The target is a MADF domain-containing protein from Liparis tanakae.

Target sequence: MNAIEELLSEEVRRYEHLYNPSMAGYKDAQMASNSWREISSNVVLAVDLCLKMWRKLRDKYVREKKAILLPFVIAFLVGRTCI

Starting antibody Fv, with VH and VL each numbered sequentially: VH: QVQLQQSDAELVKPGASVKISCKASGYTFTWYTMHWAKQKPEQGLEWIGYITPLFGIAKYNEKFKGKATLTADKSSSTAYMQLNSLTSEDSAVYFCKRGFRDHWGQGTTLTVSS VL: DIQMTQSPASLSVSVGETVTITCRASENIDDDLAWYQQKQGKSPQLLVYAADSLADGVPSRFSGSGSGTQYSLKINSLQSEDFGSYYCQHDDITYQTFGGGTRLEIK

The two are predicted to dock like this:
């Protein structure tokens, strides 16, 4: 991943409700909207750019692993905080 | 319901500058980039660049650096493209476009005439 | 800079025929490719995004395919309203390049 992709991944990780079905606020449109505004501000990219990059990163990991979305979520978390 | 309304056609002299507007409605203006493209008659499309209205940051096709300046006014939900030092090569239809998917403006015809 | 080579430049075809338009990128573009239709005097309209995803309201006779450096737009059972110009676009965050276009004429 390049530096912008790494920064975006770090920011998305802070808003677990965007990708974890077990979290309060999962699929809550207003919470998602608020989180993407914060991510957009912190990475200095328009929301549409953040979403385009995020979908590419997610699709790439799913395609390469040919696996369940749960490993994709774990890979994001582990990539920065791996034990 | 997304609408991009561009300013009227312009007839200008060589060497002048022009500023084309693109007023957006029906969506959150600051969430999307605004792109600009050039199309000469009976020719293909060229990407000029995009502006990120939230931050006022533009990216340009290298061909158009120095020619085009992209700006946005968040309070009026309007994007602008200024074209400088006009020549006959700048005569074209110019489109604004929201983001990377659909929703184009209707086009603004620029005629640079001696 | 990524170059997009679109072919053919023009086609004359009859209603009911199947048409394929191709777009070749100078390097891998990771499916960051869109297809547009443009009628004379009108703005372009999105047909396909992300190489193979059909835009809302686009008839199922249109389809996109390809990966890497080679992409195609296919139109099955051509209708009279399908004539016009078609463009591919590499629409990456950093680089954006249109193909040269394909003029589709009714024979």
């Amino acid at each position: 991943m390049n530096a912008i992709e790494e920064l975006l991944s770090e920011e998305v990780r802070r808003y677990e409700h965007l990708y974890n079905p077990s979290m309060a606020g999962y699929k809550d449109a207003q919470m998602a909207s608020n989180s993407w505004r914060e991510i957009s501000s912190n990475v200095v990219l328009a929301v549409d750019l953040c979403l385009k990059m995020w979908r590419k990163l997610r699709d790439k990991y799913v395609r390469e692993k040919k696996a369940i979305l749960l490993p994709f979520v774990i890979a994001f978390l582990v990539g920065r905080t791996c034990i | 319901q997304v609408q991009l309304q561009q300013s009227d056609a312009e007839l200008v002299k060589p060497g002048a500058s022009v500023k084309i507007s693109c007023k957006a409605s029906g969506y959150t203006f600051t969430w999307y980039t605004m792109h600009w493209a050039k199309q000469k008659p009976e020719q293909g499309l060229e990407w000029i660049g995009y502006i990120t209205p939230l931050f006022g940051i533009a990216k340009y096709n290298e061909k158009f650096k120095g020619k085009a300046t992209l700006t946005a006014d968040k309070s009026s939900s309007t994007a602008y493209m200024q074209l400088n030092s006009l020549t006959s090569e700048d005569s074209a239809v110019y489109f604004c476009k929201r983001g990377f998917r659909d929703h184009w403006g209707q086009g603004t015809t620029l005629t640079v005439s001696s | 800079d990524i170059q997009m080579t679109q072919s053919p430049a023009s086609l004359s075809v009859s209603v009911g025929e199947t048409v394929t338009i191709t777009c070749r990128a100078s390097e891998n573009i990771d499916d960051d490719l869109a297809w547009y239709q443009q009628k004379q005097g009108k703005s372009p309209q999105l047909l396909v995004y992300a190489a193979d995803s059909l835009a809302d309201g686009v008839p199922s006779r249109f389809s996109g395919s390809g990966s890497g450096t080679q992409y195609s737009l296919k139109i099955n059972s051509l209708q009279s309203e399908d004539f016009g110009s078609y463009y591919c676009q590499h629409d990456d965050i950093t680089y954006q390049t249109f193909g040269g276009g394909t003029r589709l004429e009714i024979k």

Every structure and outcome here comes from prediction, and no binding was measured.

## Trial 1: VH T33R

Against the target, the VH T33R variant is predicted to perform far worse than the reference, which is the starting design. VH Thr33, in CDR-H1, hydrogen-bonds to target Asp48, including through the backbone, and packs against target Asp48 and Leu49. Arginine might seem a natural partner for an aspartate, but the variant has no reliable placement on the target. The long side chain probably cannot fit where the threonine sits.

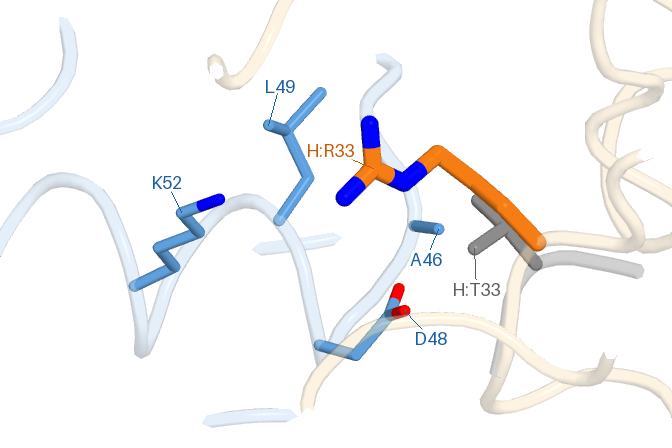
VH T33R near target Asp48 and Leu49, with the old side chain gray, the new one orange and target residues blue. These views use one predicted model apiece and draw its polar contacts as dashes; the discussion ignores those that don't recur across predictions.

## Trial 2: VH Y50I and I57Y

Bearing Y50I and I57Y in CDR-H2, the binder is predicted to bind much less strongly. VH Tyr50 rests against target Leu49, while VH Ile57 only grazes target Val44. No dependable complex emerges after the exchange. Removing the ring beside Leu49 is a plausible cause, although added bulk at VH 57 could also be responsible.

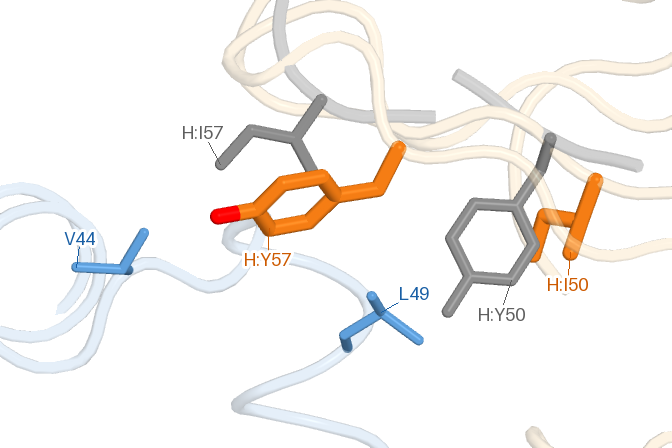
VH Y50I and I57Y with target Val44 and Leu49.

## Trial 3: VH Y50V, T52L and F100P

For predicted binding, the combination of VH Y50V, T52L and F100P is highly detrimental. In the reference, VH Tyr50 touches target Leu49, VH Thr52 touches target Ala46, and VH Phe100 of CDR-H3 lies against target Leu49 and Lys52. The variant cannot be positioned with confidence. It lacks both aromatic rings around Leu49, and proline may distort CDR-H3, but these effects cannot be separated.

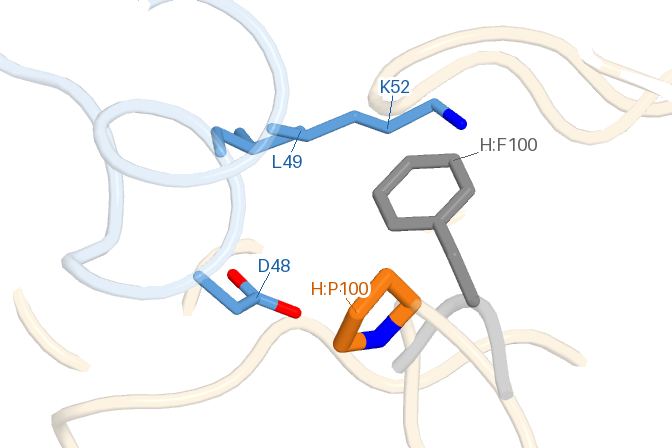
VH F100P laid onto the reference pose, with target Asp48, Leu49 and Lys52.

## Trial 4: VH T28I

VH T28I is worth a look, because it leaves predicted binding about where it was. Neither threonine nor isoleucine at this CDR-H1 position makes a lasting contact with the target, so the extra hydrophobic surface presumably has nothing to bury against. The reference stays the same.

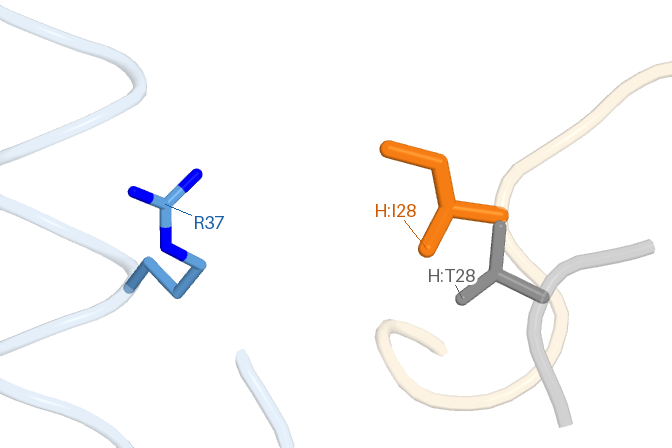
VH T28I with target Arg37.

## Trial 5: VH F55I

From what the model says, VH F55I likely diminishes binding. VH Phe55, in CDR-H2, packs against Val44 and Leu45 in a target loop, and with isoleucine the binder's placement becomes uncertain. Both side chains are hydrophobic, which suggests that this patch needs the reach and broad face of the ring.

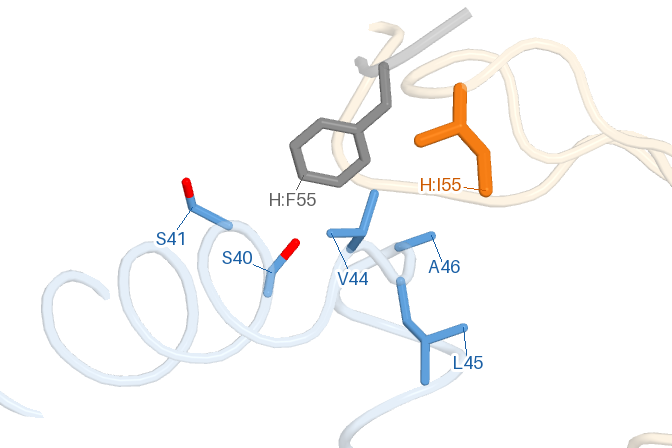
VH F55I with target Ser41, Val44, Leu45 and their neighbors.

## Trial 6: VL D32P

Against the target, the VL D32P variant is predicted to perform on par with the reference. VL Asp32, in CDR-L1, forms salt bridges with target Lys52 and Lys56, whereas proline merely brushes target Arg55. Elsewhere, VH Phe100 leaves target Leu49 and Lys52, VH Trp31 loses its backbone hydrogen bond to target Asp48, and VH Tyr32 gains packing against target Val47. The contacts do not explain why these losses cost so little. The mutation is not kept.

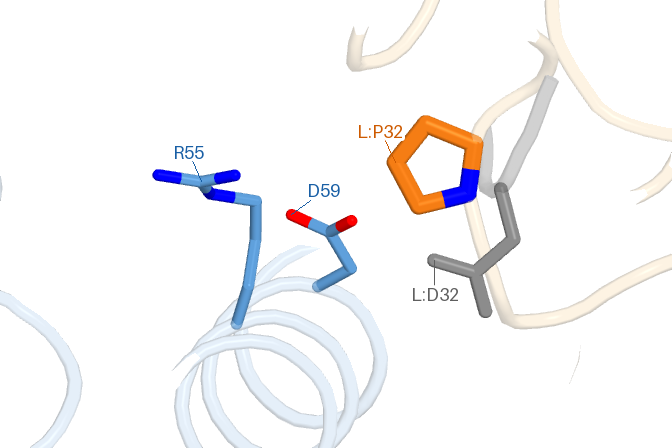
VL D32P with target Arg55 and Asp59, the old binder laid onto the new pose.

## Trial 7: VH Y32F and VL D30A

Bearing VH Y32F and VL D30A, the binder is expected to bind with roughly unchanged strength. VH Phe32 packs against target Asp48 just as the tyrosine does, so the hydroxyl appears dispensable. VL Asp30 has only a glancing contact with target Lys56, and alanine has no persistent one. Neither mutation is carried forward.

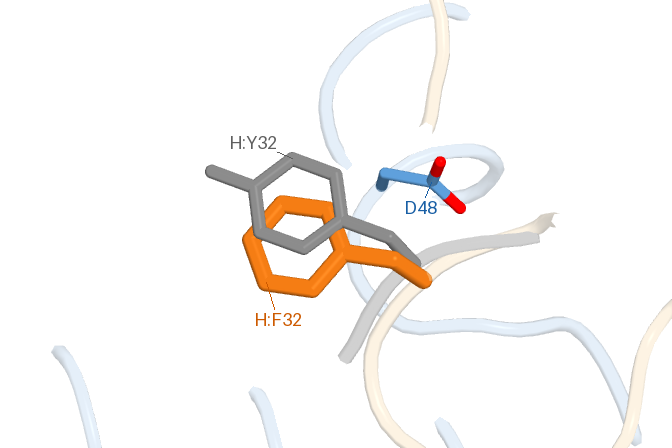
VH Y32F with target Asp48.

## Trial 8: VH W31D, VL I93T and Y95T

For predicted binding, the combination of VH W31D with VL I93T and Y95T is beneficial. VH Trp31 packs against target Ser33 and Val47. Aspartate gives up the Ser33 contact but forms a salt bridge with target Arg37, keeping the Val47 packing and the backbone hydrogen bonds to target Val47 and Asp48.

In CDR-L3, VL Thr93 retains the isoleucine's contacts with target Leu49 and Lys52 but loses Met53. VL 95 has no stable target contact before or after. The new charge pair is an attractive explanation, though it is not tested alone. All three mutations enter the reference.

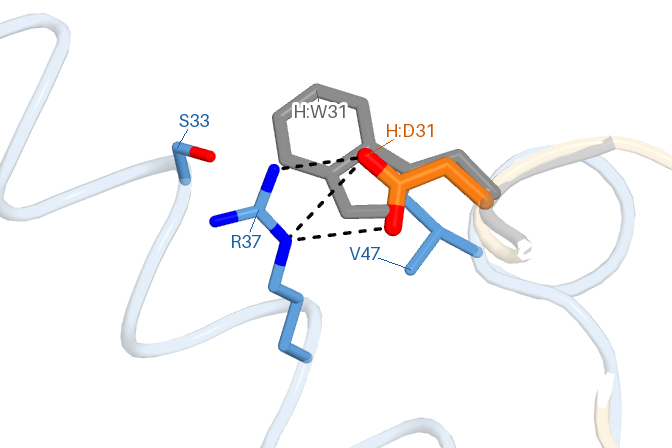
VH W31D with target Ser33, Arg37 and Val47.

## Trial 9: VH D31N and VL T93L

VH D31N with VL T93L is worth a look, because the pair sharply impairs predicted binding. VH Asn31 keeps the backbone hydrogen bonds and still touches target Arg37, but a neutral amide cannot form the salt bridge. VL Leu93 stays against target Lys52 and trades target Leu49 for Met53. The result fits a role for negative charge at VH 31, but the leucine may share the blame.

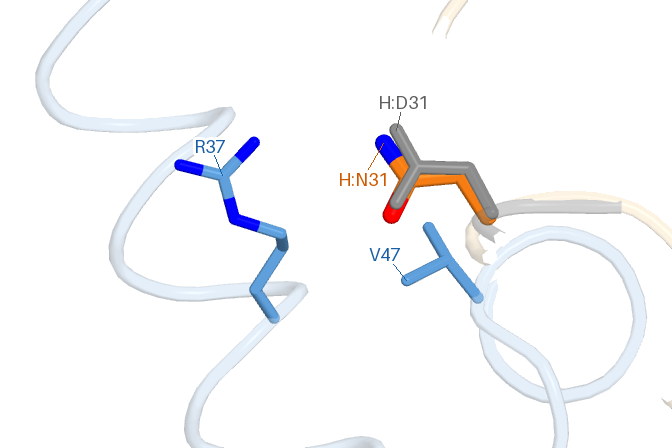
VH D31N with target Arg37 and Val47.

## Trial 10: VL T94F

From what the model says, VL T94F likely enhances binding. VL Thr94, in CDR-L3, has no consistent contact with the target, while phenylalanine reaches target Leu45 and Met53. Covering these hydrophobic side chains probably accounts for the gain. Nearby, VL Thr93 loses its contact with target Leu49. VH Arg101 is also no longer close to target Arg55, which may relieve some repulsion. This variant becomes the reference.

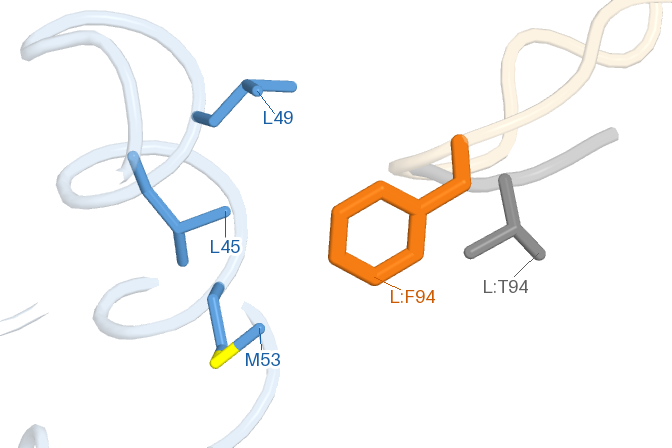
VL T94F with target Leu45, Leu49 and Met53.

## Trial 11: VH F55I, I57M and VL D91Q

Against the target, the variant with VH F55I, VH I57M and VL D91Q is predicted to perform far worse than the reference. VH Phe55 now covers target Ser41, Val44 and Leu45, of which isoleucine retains only Val44. VH Met57 loses the isoleucine's faint contact with that valine. VL Gln91 keeps a backbone hydrogen bond to target Lys52 but loses the aspartate's salt bridge.

VL Phe94 also comes away from target Leu45, so both rings leave that leucine. The result agrees with trial 5, and the lost charge may add to the damage.

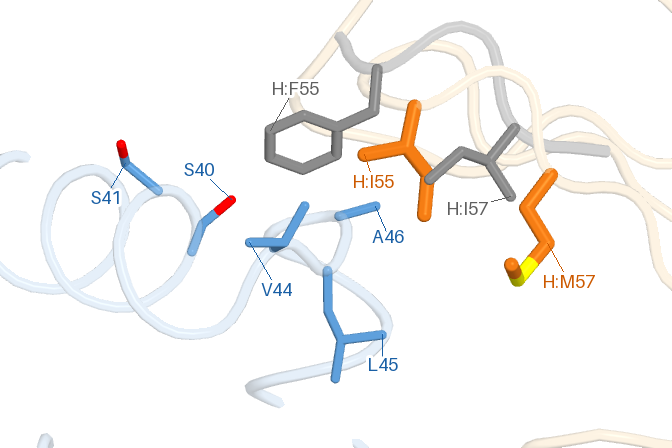
VH F55I and I57M with target Ser41, Val44, Leu45 and their neighbors.

## Trial 12: VH T28I

Bearing VH T28I, the current binder is predicted to bind about as strongly as without it. Threonine and isoleucine both just skim target Arg37. As in trial 4, the position seems too peripheral for this change to matter, and the threonine stays.

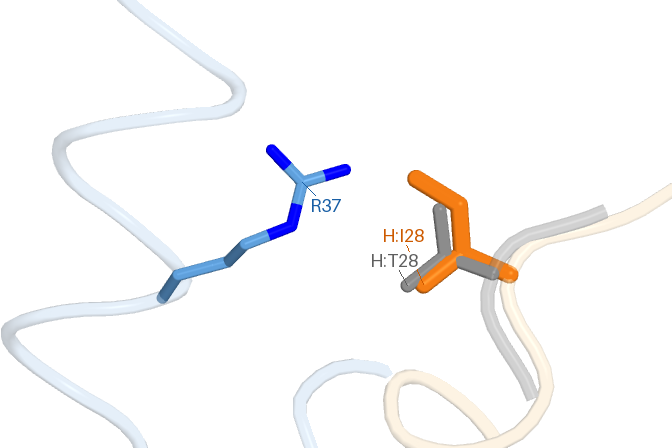
VH T28I with target Arg37.

## Trial 13: VH L54F

For predicted binding, VH L54F is essentially neutral. VH Leu54, in CDR-H2, lightly touches target Ser40, and phenylalanine touches target Ser41 just as lightly. These small polar residues probably offer a ring little surface to cover. The mutation is not adopted.

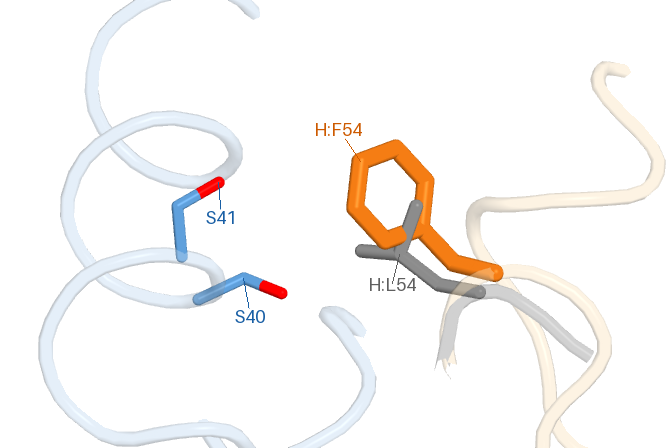
VH L54F with target Ser40 and Ser41.

## Trial 14: VH L54I

VH L54I is worth a look, because it hardly moves predicted binding. Isoleucine loses the marginal contact with target Ser40 and finds no other. Together with trial 13, this suggests that the shape of the hydrophobic side chain matters little here. The reference keeps its leucine.

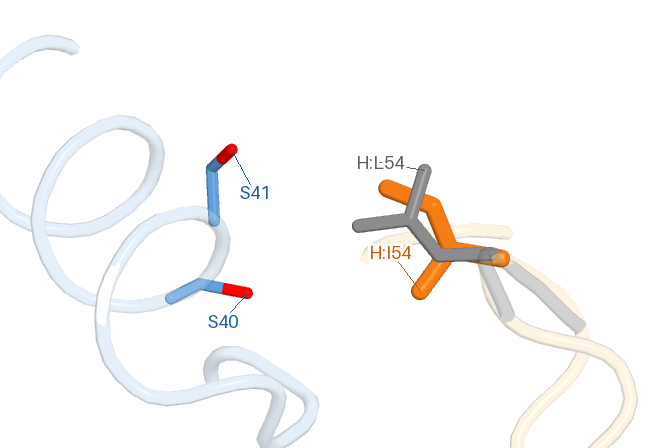
VH L54I with target Ser40 and Ser41.

## Trial 15: VH Y32D and T52M

From what the model says, VH Y32D with T52M likely enhances binding. VH Thr52 packs only against target Ala46, whereas the longer, flexible methionine extends across target Leu45, Ala46 and Leu49. VH Asp32 keeps the tyrosine's packing against target Asp48 but brings like charges together, which is normally unfavorable. The wider hydrophobic contact is thus the more plausible source of the gain, although neither mutation is tried alone. Both enter the reference.

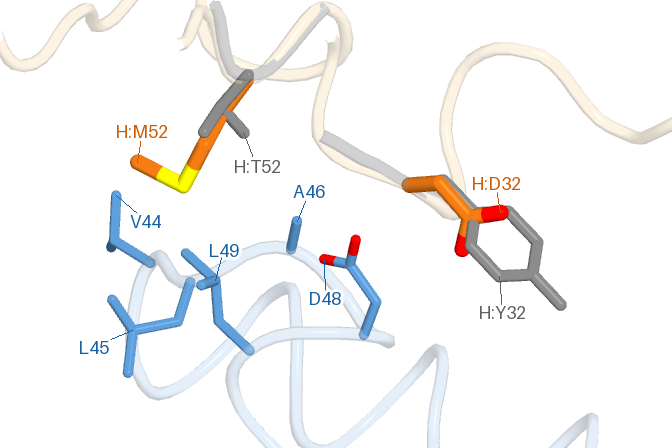
VH T52M and Y32D with target Leu45, Ala46, Asp48, Leu49 and nearby Val44.

## Trial 16: VH T33N, L54N and F100K

Against the target, the VH T33N, L54N and F100K variant is predicted to perform far worse than the reference, and its binding position is unresolved. VH Thr33 supplies hydrogen bonds to target Asp48, VH Phe100 now packs against target Asp48, Leu49 and Lys52, and VH Leu54 sits loosely beside target Ser40 and Ser41. Asparagine may not reproduce the threonine's geometry, and lysine would put a positive charge beside a leucine and another lysine. Either could disrupt the interface, and an effect of L54N cannot be excluded.

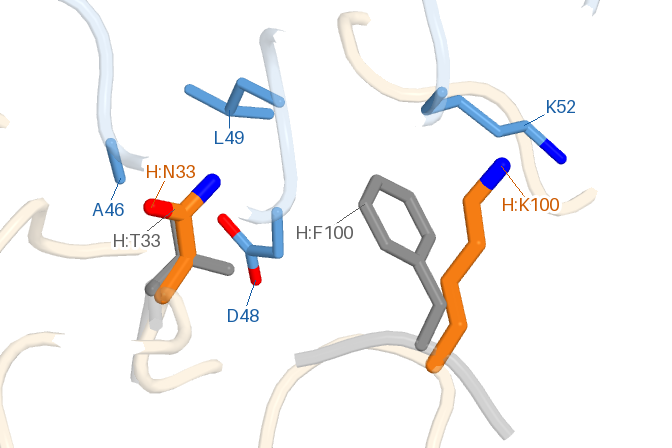
VH F100K and T33N laid onto the reference pose, with target Ala46, Asp48, Leu49 and Lys52.

## Trial 17: VH T33W and M52K

Bearing VH T33W and M52K, the binder is predicted to bind much less strongly, and no credible complex is found. Tryptophan is probably too bulky for the threonine's place against target Asp48 and Leu49. Lysine resembles methionine in length but would bring a charge onto target Leu45, Ala46 and Leu49. Every replacement of VH Thr33 has come with a large predicted loss, though only arginine is tested alone.

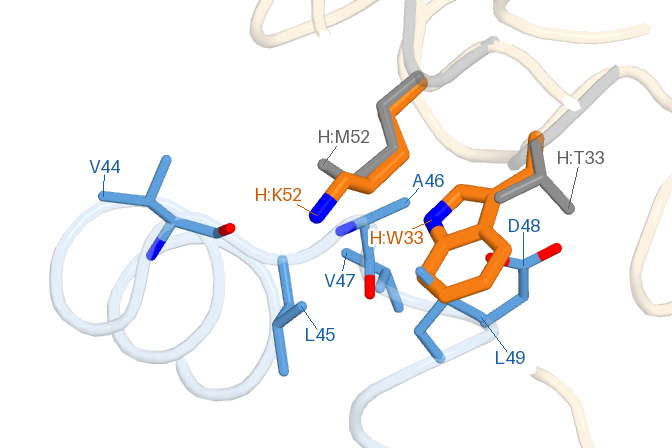
VH M52K and T33W laid onto the reference pose, with the target stretch from Val44 to Leu49.

## Trial 18: VH D31G and VL D30E

For predicted binding, VH D31G with VL D30E is strongly detrimental, leaving no trustworthy pose. In the reference, VH Asp31 pairs with target Arg37, and VL Asp30 now pairs with target Arg63. Glycine removes the first side chain and may loosen the backbone that hydrogen-bonds to target Val47 and Asp48. Glutamate keeps the charge but lengthens its reach. D31G looks the more disruptive, although the trial cannot establish that.

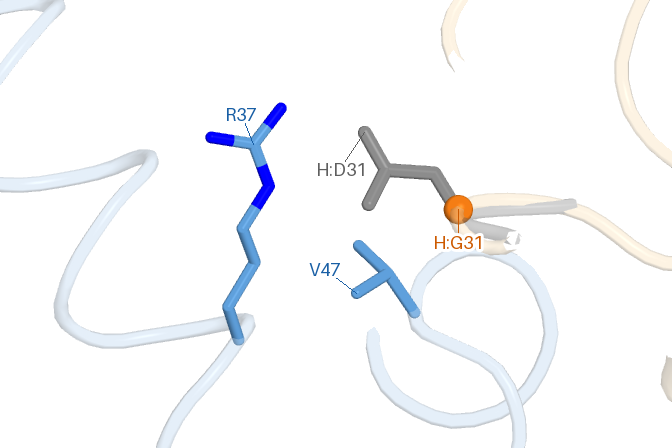
VH D31G laid onto the reference pose, with target Arg37 and Val47.

## What the target wants

The best design is the reference from trial 15, carrying VH W31D, Y32D and T52M and VL I93T, T94F and Y95T. It is predicted to bind far better than the starting design, with a confidently modelled interface.

Final sequence: VH: QVQLQQSDAELVKPGASVKISCKASGYTFTDDTMHWAKQKPEQGLEWIGYIMPLFGIAKYNEKFKGKATLTADKSSSTAYMQLNSLTSEDSAVYFCKRGFRDHWGQGTTLTVSS VL: DIQMTQSPASLSVSVGETVTITCRASENIDDDLAWYQQKQGKSPQLLVYAADSLADGVPSRFSGSGSGTQYSLKINSLQSEDFGSYYCQHDDTFTQTFGGGTRLEIK

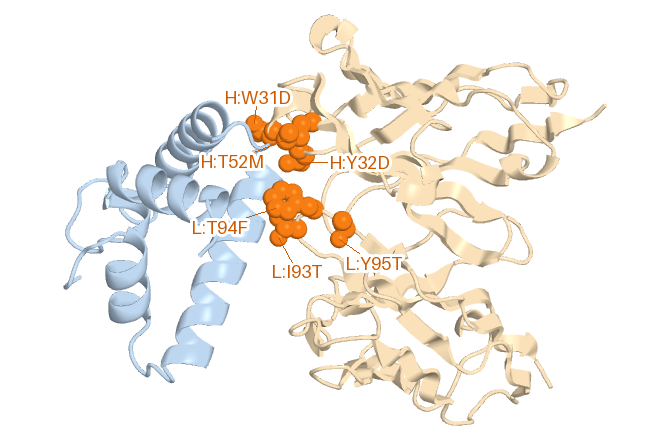
The final complex, with the target pale blue, the binder pale orange and side chains that differ from the start as orange spheres.

The predictions favor broad nonpolar cover over the target's hydrophobic patch. VH Phe55 lies on target Val44 and Leu45, VH Met52 spans target Leu45, Ala46 and Leu49, VH Tyr50 and Phe100 meet target Leu49, and VL Phe94 reaches target Leu45 and Met53. The phenylalanines at VH 55 and VL 94 have the clearest support, since each is isolated by a single mutation.

At target Asp48, the predictions favor the small, hydrogen-bonding VH Thr33, alongside backbone pairing from VH 31. Around the patch, they favor acidic side chains facing basic ones, especially VH Asp31 opposite target Arg37. VL Asp30, Asp32 and Asp92 face target Arg63, Lys52 and Lys56, although VL Asp32 and Asp30 could each be replaced in the starting design at little predicted cost.

The predictions argue against enlarging VH 33 or replacing the ring at VH 55 with isoleucine. From combined mutations, they also caution against removing the rings around target Leu49, placing lysine on the hydrophobic patch, or neutralizing VH Asp31 or VL Asp91. Hydrophobic substitutions at the peripheral VH 28 and VH 54 bring no predicted benefit.